# Tuning a minibinder against TolA

The target is TolA, a cell envelope integrity protein from Enterobacteriaceae, and the binder is a 75-residue miniprotein.

Target sequence: MFAPSLGNLGSPTFPPEHSKIVVYAAQIRNAIVAEMYEPDAYKGKTCSIRIYLQPDGSVNSATAKEGDAKLCKAAISAITRAKIPAAPDNETYQRVKNAALDFRL

Starting binder sequence: QRIIRRIEFIGPDGKIQLIIRYLGLNPYGHEVWLFRDHDRYFIYIYDKKYNVLVAEEISKETFERLVEIDEKLNQ

Predicted starting complex, target first:
Amino acid sequence: MFAPSLGNLGSPTFPPEHSKIVVYAAQIRNAIVAEMYEPDAYKGKTCSIRIYLQPDGSVNSATAKEGDAKLCKAAISAITRAKIPAAPDNETYQRVKNAALDFRL
Amino acid sequence: QRIIRRIEFIGPDGKIQLIIRYLGLNPYGHEVWLFRDHDRYFIYIYDKKYNVLVAEEISKETFERLVEIDEKLNQ
């Protein structure tokens, strides 16, 4: 059997778990962004939010750490509505379950 | 727009282990991401169906320049 095609560059630069982490992070982001309404109302505002995910993708907690009060409220609402898919496996879940999100509009 | 630009994943020791930055869409509509895992730095480009189109390890210097450029363009 030949080496995997993406890994055929002869380098250990592409651990398979990185692809899963990046794709899942993109899925988290895209699910939350899909629930952000009227983003132009918050132009120039920021909010930092800490989230804790369950393996099924549901959000156990979302806490604003700093930022514009109105944006942070909207961001927590978007996180609550987001349809985040289940983590692809337990290894990925353990790496991504505790996240800090930087909202900047 | 790039509503969420940065995601940090925190490990069991309470320290940031992974940093992922969204750089937006390239001219073909593909998502461009920077990824830091401890002392290793990467760029990933993928389509809207989450197929990986580019996965490259990059230097710390290249990563930092891309972050700086992104921050200047989005001031």

The site combines a target strand, Asn98 to Leu105, with a neighbouring helix that includes His18 to Val33. The binder's first strand pairs with the target strand through backbone hydrogen bonds, while side chains from its sheet and loops cover the helix. All structures and binding changes described here are computational predictions rather than experimental observations.

Each trial mutates the working design, meaning the best variant so far, and is compared with it.

## Trial 1: Arg6→Thr/Glu8→Lys

Both positions lie in the binder's first strand. Arg6 pairs with the backbone of target Asp102 and rests against that residue, while Glu8 pairs with target Ala100.

Predicted affinity increases, and this variant becomes the working design. The new residues keep those contacts, and binder Glu71 gains a salt bridge to target Arg104. Rearranging the strand's charges may suit the surroundings of the acidic Asp102, though neither mutation can be credited alone.

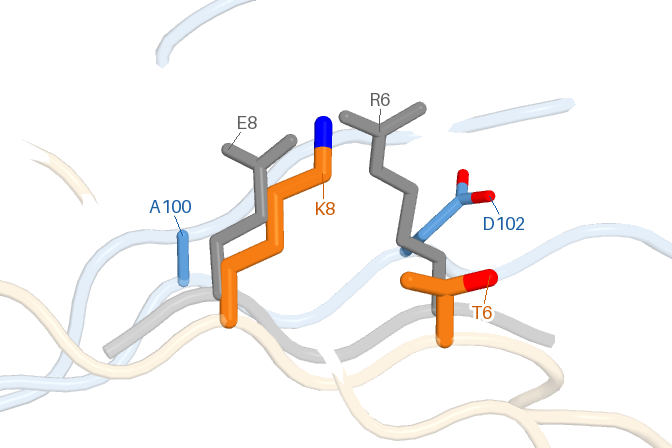
Arg6→Thr/Glu8→Lys beside target Ala100 and Asp102, with old side chains gray, new ones orange and target residues blue. In every panel, a dashed line is a polar contact in that particular model; the text goes by what most predictions agree on, which may be fewer bonds.

## Trial 2: Thr6→Lys/Ile10→Glu

Binder Thr6 lies against target Asp102. Farther along the strand, Ile10 touches target Arg50, Asn98, Ala99 and Ala100.

The pair decreases predicted affinity and is dropped. Lys6 contacts the target as threonine does. Glu10 keeps the backbone bond to Asn98 but trades its packing for a salt bridge to Arg50. An exposed ion pair competes with water, so it may not repay the lost packing.

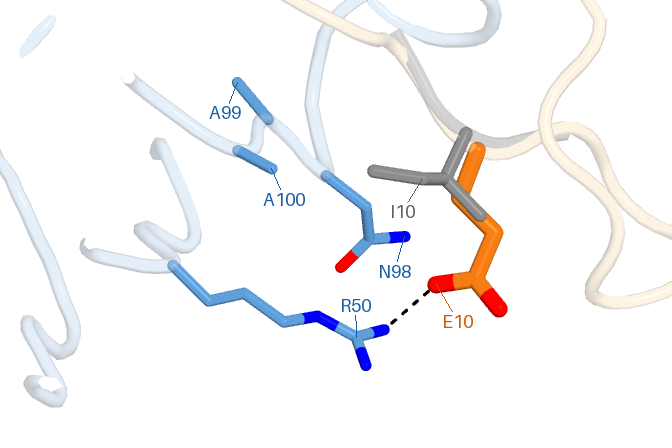
Ile10→Glu with target Arg50, Asn98, Ala99 and Ala100.

## Trial 3: Ile4→Val/Phe35→Tyr

Ile4, in the binder's opening loop, nestles among target Arg29, Ile32, Val33 and Phe103. Phe35, on its third strand, covers target His18, Ile21 and Val22.

Predicted affinity decreases, so the working design stands. Val4 touches target Leu101 but misses Ile32 and Val33, and binder Ile3 and Arg5 lose their backbone bonds to the target strand. Tyr35 keeps the same neighbours. The shorter valine may seat the loop differently, although the added tyrosine hydroxyl could also contribute.

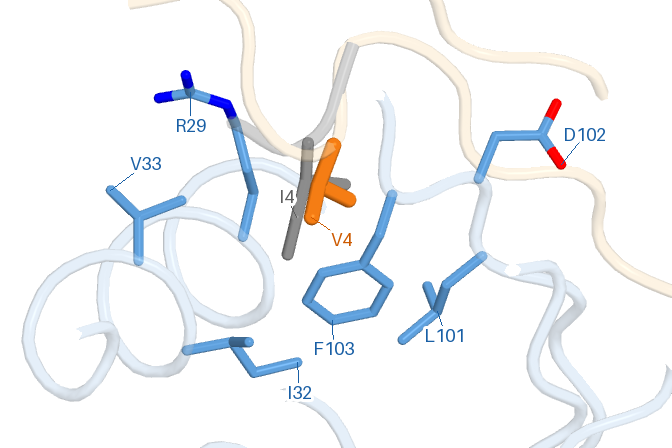
Ile4→Val among target Arg29, Ile32, Val33, Leu101 and Phe103.

## Trial 4: Ile4→Tyr/Glu57→Tyr

Binder Ile4 occupies the pocket between target Ile32 and Phe103, whereas Glu57, on the fifth strand, only grazes target Phe14.

A large decrease in predicted affinity rules this variant out. Tyr4 retains the pocket contacts and adds a hydrogen bond to the backbone of target Arg29, but binder Arg5 loses its hold on target Asp102 and Arg104. Tyr57 remains peripheral. The bulky ring at position 4 probably disturbs the adjacent strand pairing.

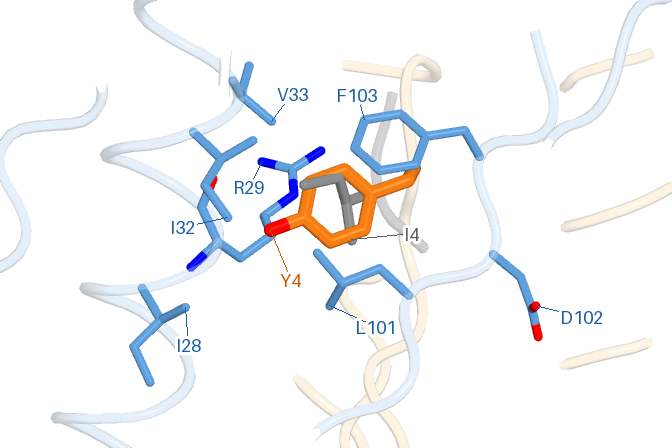
Ile4→Tyr with target Arg29, Ile32, Val33 and Phe103.

## Trial 5: Ile3→Val/Arg5→Leu

Binder Ile3 touches target Val33, Met36, Pro39, Phe103 and Leu105. Binder Arg5 pairs with the backbone of target Asp102 and lies against the similarly charged Arg104.

Here predicted affinity increases, and both mutations are carried forward. Val3 still touches Val33 and Leu105. Leu5 enters the pocket around target Arg29, Ile32 and Phe103, while binder Ile4 moves out to pair with Arg104. The segment appears to slip by one residue, which may help by removing charge repulsion while keeping the pocket filled.

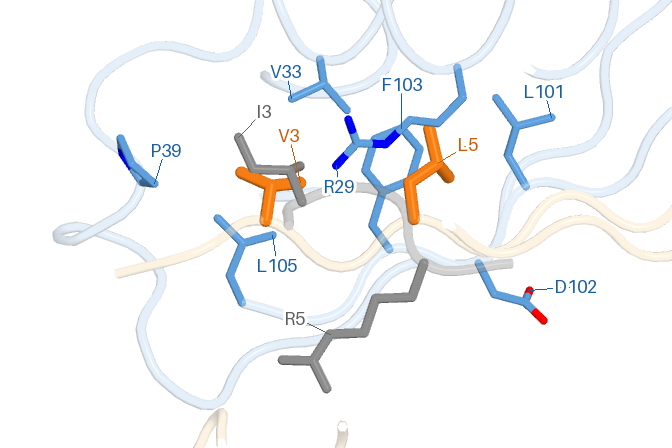
Ile3→Val/Arg5→Leu with target Arg29, Val33, Phe103 and Leu105.

## Trial 6: Leu5→Arg/Tyr46→Leu

Binder Leu5 now fills that pocket, and Tyr46, on the fourth strand, touches target Val22 and Val23.

Predicted affinity increases, giving a new working design. Arg5 returns to target Asp102 and Arg104, binder Val3 pairs with the Arg104 backbone, and Leu46 touches only Val23. The original strand alignment is thus restored. Because the nearby like charges return too, the benefit may come from Leu46 or from how Val3 fits this alignment.

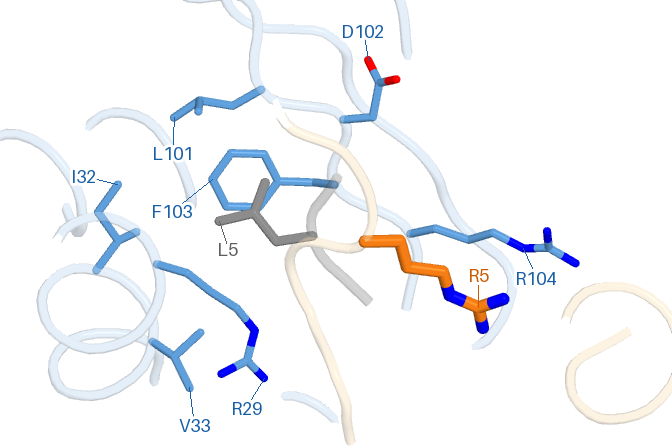
Leu5→Arg with target Ile32, Asp102, Phe103 and Arg104.

## Trial 7: Ile10→Gln/Ile20→Met

Binder Ile10 leans on target Arg50 and Asn98, and Ile20, on the second strand, meets target Ala25.

Predicted affinity is about the same, and neither mutation is kept. Gln10 hydrogen-bonds to Arg50 and stays against Asn98. Met20 extends to target Val22, which binder Trp33 ceases to touch. Gains and losses may cancel, and position 10 appears to accept a neutral polar residue.

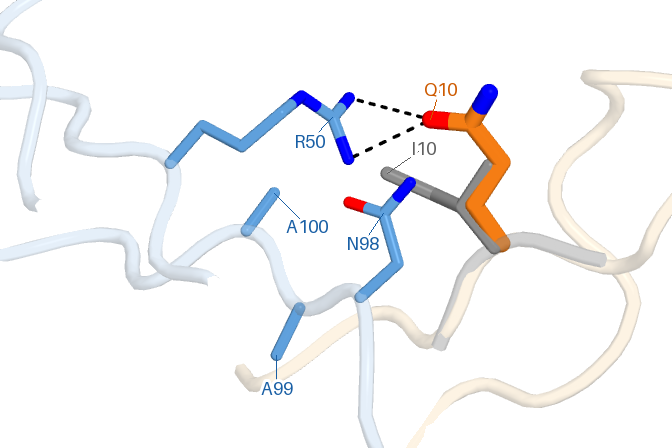
Ile10→Gln beside target Arg50 and Asn98.

## Trial 8: Tyr22→Leu/Phe35→Tyr

Tyr22, on the binder's second strand, lies against target Arg29, while binder Phe35 covers target His18, Ile21 and Val22.

The variant is discarded because predicted affinity decreases. Both replacements keep their partners, but binder Arg2 and Arg5 lose backbone hydrogen bonds to target Arg29 and Asp102, respectively. Tyr35 also accompanies the decrease in trial 3, suggesting a poorly accommodated hydroxyl, though losing the aromatic face against Arg29 could matter as well.

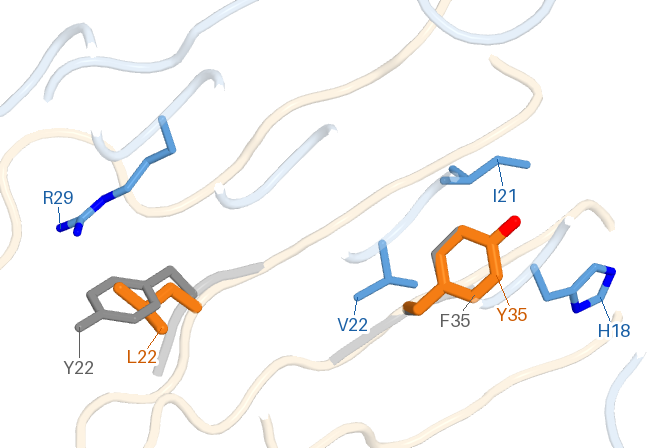
Tyr22→Leu/Phe35→Tyr with target His18, Ile21, Val22 and Arg29.

## Trial 9: Phe9→Arg/Phe35→Gln

Phe9 reaches from the binder's first strand into a nonpolar hollow formed by target Ile21, Ala25, Ile28, Val96 and Ala99. Binder Phe35 covers the adjoining helix surface.

Predicted affinity decreases, and both phenylalanines stay. Arg9 abandons the hollow to touch target Arg95 and hydrogen-bond to the Gln94 backbone, while Gln35 touches only target His18. Reduced burial of hydrophobic surface is the likely cost.

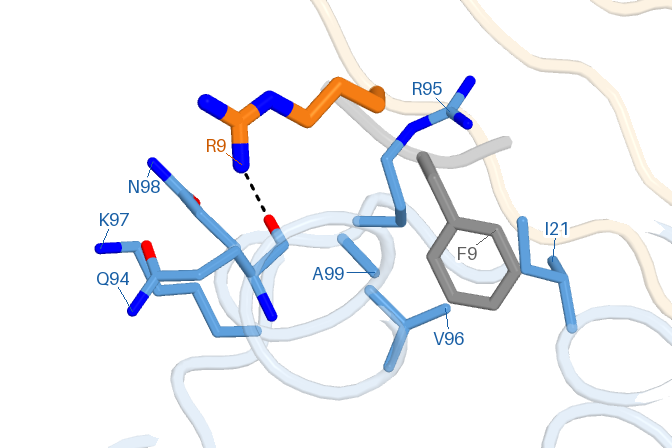
Phe9→Arg with target Ile21, Gln94, Arg95, Val96 and Ala99.

## Trial 10: Arg5→Gln/Asn74→Trp

Binder Arg5 sits beside target Arg104, whereas Asn74, in the binder's helix, has no consistent contact with the target.

With predicted affinity essentially unchanged, the working design is retained. Gln5 preserves the backbone pairing without the like charge. Trp74 reaches target Arg104 and Leu105, but binder Val3 loses contact with Leu105, so the tryptophan may largely replace existing packing.

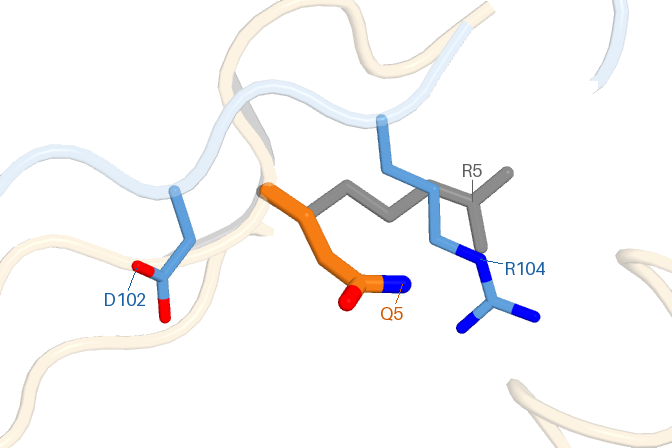
Arg5→Gln beside target Asp102 and Arg104.

## Trial 11: Leu18→Pro/Phe35→Ser

Leu18, on the binder's second strand, touches target Ile21. Binder Phe35 shares that partner and also meets target His18 and Val22.

Predicted affinity holds roughly steady, and the pair is not adopted. Pro18 touches His18 and Ile21, Ser35 hydrogen-bonds to His18, and binder Tyr44 gains hydrogen bonds to target Ser19. These contacts may offset the missing ring, which appears dispensable in this combination.

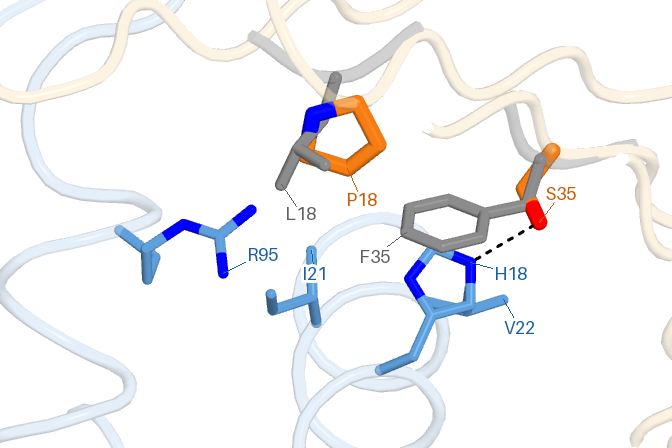
Leu18→Pro/Phe35→Ser with target His18, Ile21, Val22 and Arg95.

## Trial 12: Ile4→Met/Phe9→Asp

Binder Ile4 contacts target Arg29, Ile32 and Phe103, and Phe9 fills the hollow around target Ala25 and Val96.

These mutations decrease predicted affinity and are set aside. Met4 keeps the pocket contacts and adds target Leu101, but Asp9 touches only target Arg95. As in trial 9, a charged residue leaves the nonpolar hollow unfilled. That is a plausible cause, although the flexible methionine may carry its own cost.

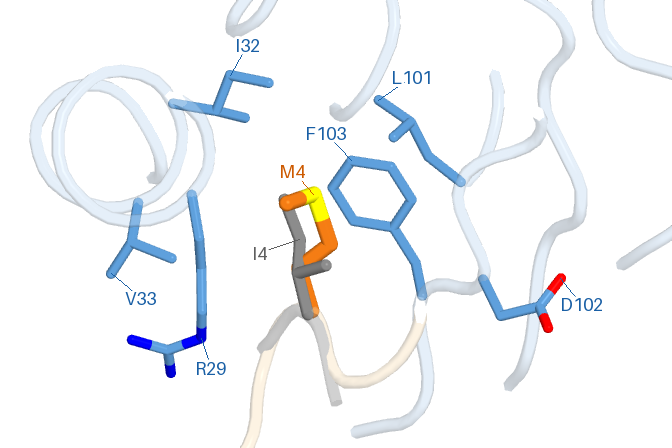
Ile4→Met among target Arg29, Ile32, Leu101 and Phe103.

## Trial 13: Arg5→Glu/Thr6→Lys

Binder Arg5 and Thr6 both bond to the backbone of target Asp102, and Arg5 lies close to target Arg104.

There is no appreciable change in predicted affinity, so the working design stands. Glu5 forms a salt bridge with Arg104, and Lys6 forms one with Asp102. However, binder Glu71 loses its bridge to Arg104, and binder Val3 parts from target Phe103. The new ion pairs may merely balance those losses.

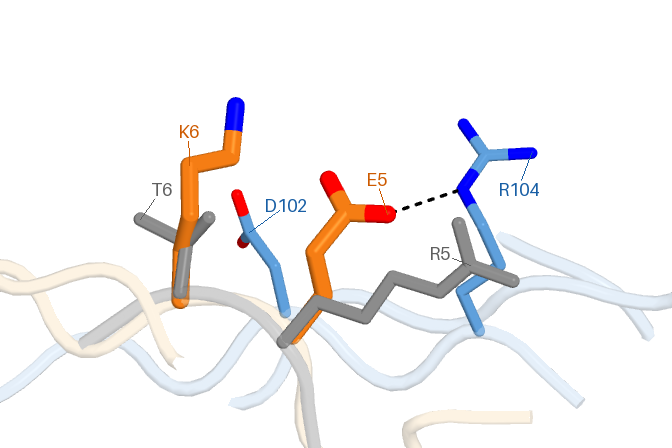
Arg5→Glu/Thr6→Lys opposite target Asp102 and Arg104.

## Trial 14: Val3→Phe/Thr6→His

Binder Val3 rests on target Val33, Phe103 and Leu105, and Thr6 on target Asp102.

Predicted affinity decreases, and neither mutation is retained. Phe3 reaches target Met36 and Pro39 but leaves Phe103, while His6 adds a hydrogen bond to Asp102. Elsewhere, binder Phe9 loses target Ile28 and binder Glu71 loses its salt bridge. Accommodating the larger side chains may shift the rest of the interface.

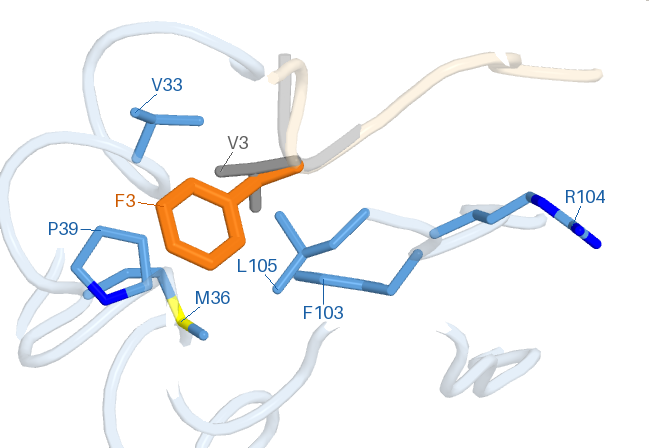
Val3→Phe with target Val33, Met36, Pro39, Phe103 and Leu105.

## Trial 15: Ile10→Leu/Val52→Gly

Binder Ile10 contacts target Arg50 and Asn98, while Val52, in a binder loop, only brushes target Ser19 and Val23.

The result is a decrease in predicted affinity, leaving the working design in place. Leu10 keeps the same partners and Gly52 remains marginal, so the contacts offer no clear explanation. Glycine may loosen the loop, or leucine may support the strand less well than a β-branched residue does.

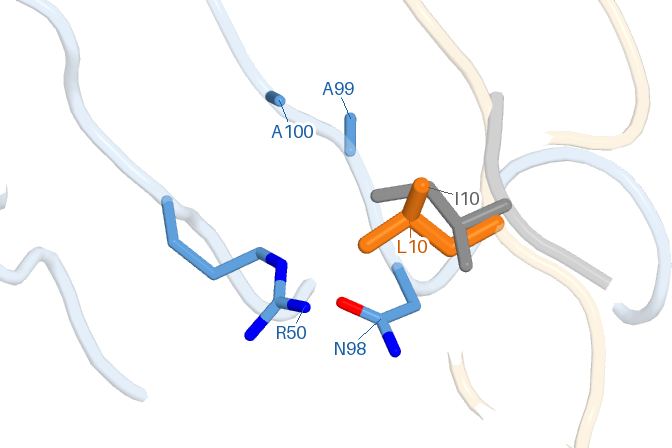
Ile10→Leu beside target Arg50 and Asn98.

## Trial 16: Lys8→Leu/Glu31→Asp

In the working design, Lys8 pairs with the backbone of target Ala100 and forms a salt bridge to Asp102. Glu31, on the binder's third strand, hydrogen-bonds to target Asn30.

Predicted affinity stays about level, and the mutations are not carried forward. Leu8 keeps the backbone bond and exchanges the salt bridge for packing against Ala100. The shorter Asp31 makes no lasting contact. The lost polar interactions probably contribute little, or the new packing compensates.

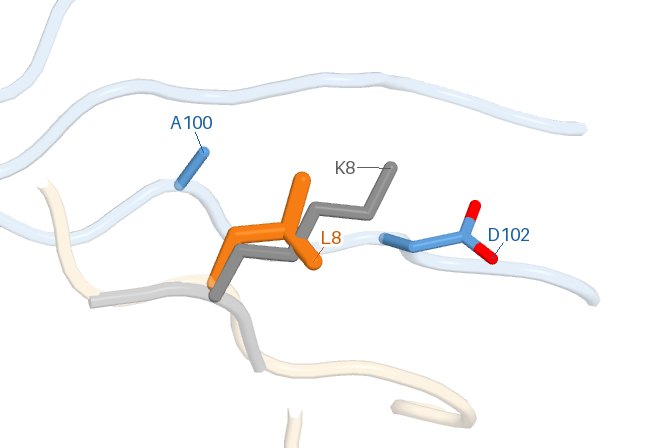
Lys8→Leu beside target Ala100 and Asp102.

## Trial 17: Arg40→Lys/Gln75→Thr

Arg40, on the binder's fourth strand, skims target Pro12, Thr13 and Pro15. The binder's terminal Gln75 only just reaches target Arg104.

The pair leaves predicted affinity much as it is and is not kept. Neither replacement maintains contact with the target, suggesting that these rim positions contribute little.

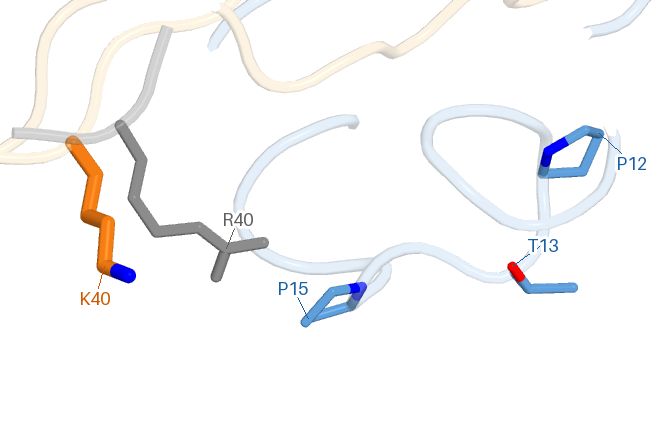
Arg40→Lys with target Pro12, Thr13 and Pro15.

## Trial 18: Ile4→Asp/Thr6→Arg

Binder Ile4 sits among target Arg29, Ile32 and Phe103, and Thr6 pairs with the backbone of target Asp102.

Predicted affinity decreases sharply, and the variant is rejected. Asp4 turns from the pocket toward Asp102. Arg6 forms a salt bridge with Asp102 but loses the backbone bond, and binder Arg2, Val3 and Phe9 also lose contacts. An emptied hydrophobic pocket and frayed strand pairing probably outweigh the new ion pair.

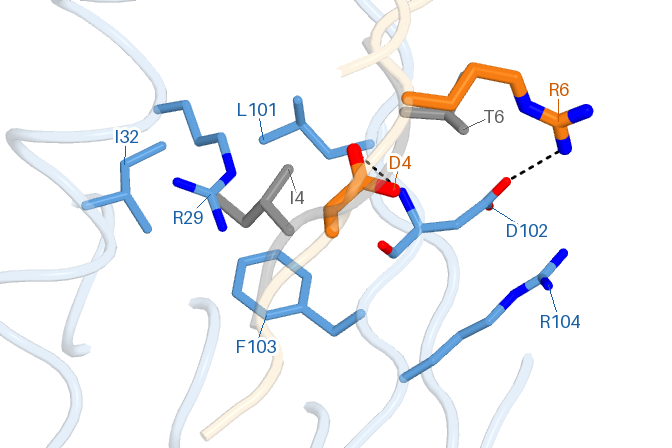
Ile4→Asp/Thr6→Arg with target Arg29, Ile32, Asp102 and Phe103.

## Trial 19: Tyr44→Met/Ala55→Arg

Tyr44, on the binder's fourth strand, covers target His18, Ser19 and Val22. Ala55, on the fifth, touches target Phe14.

Predicted affinity is nearly unchanged, so the working design stays. Met44 keeps Ser19 and Val22, and Arg55 still meets Phe14. This edge of the interface seems to accept quite different side chains.

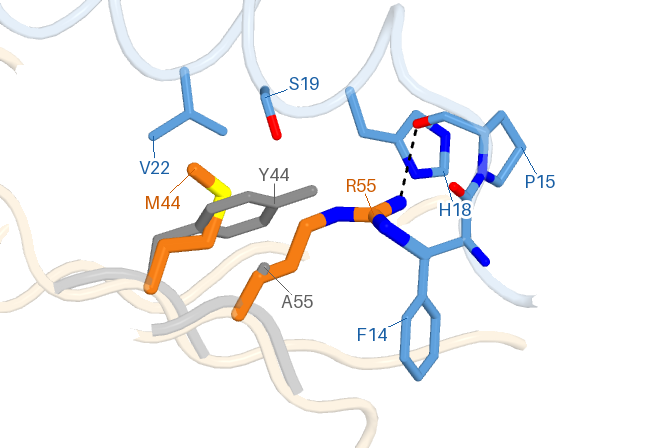
Tyr44→Met/Ala55→Arg with target Phe14, His18, Ser19 and Val22.

## The resulting design

The best design overall comes from trial 6 and differs from the start by Ile3→Val/Arg6→Thr/Glu8→Lys/Tyr46→Leu. Its predicted affinity is far higher than that of the start, and its interface is modelled with confidence.

Final binder sequence: QRVIRTIKFIGPDGKIQLIIRYLGLNPYGHEVWLFRDHDRYFIYILDKKYNVLVAEEISKETFERLVEIDEKLNQ

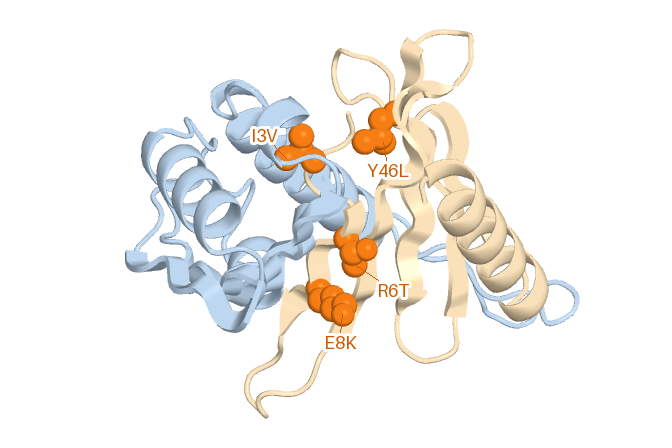
The final complex, with the target pale blue, the binder pale orange and side chains that differ from the start shown as orange spheres.

## What TolA wants from a binder

The predictions favor a binder strand paired with target Asn98 to Arg104 and anchored by hydrophobic side chains between that strand and the helix. Because mutations come in pairs, the preferences of individual positions are inferences. Binder position 4 suits isoleucine, a medium-sized branched residue that fits against target Arg29, Ile32 and Phe103. Position 9 suits a large nonpolar group such as phenylalanine.

Around these anchors, the favored binder has compact Val3 and Thr6, Lys8 near target Asp102, and Leu46 against target Val23. Binder Tyr22, Trp33 and Phe35 lay aromatic rings over the target helix, although Ser35 is tolerated together with Pro18. Binder positions 5, 31, 40, 44, 55, 74 and 75 allow more freedom.

The predictions disfavor shrinking, enlarging or charging binder position 4, placing a charge at position 9, and using tyrosine at position 35. They also disfavor adding salt bridges or hydrogen bonds at the expense of hydrophobic packing or backbone pairing.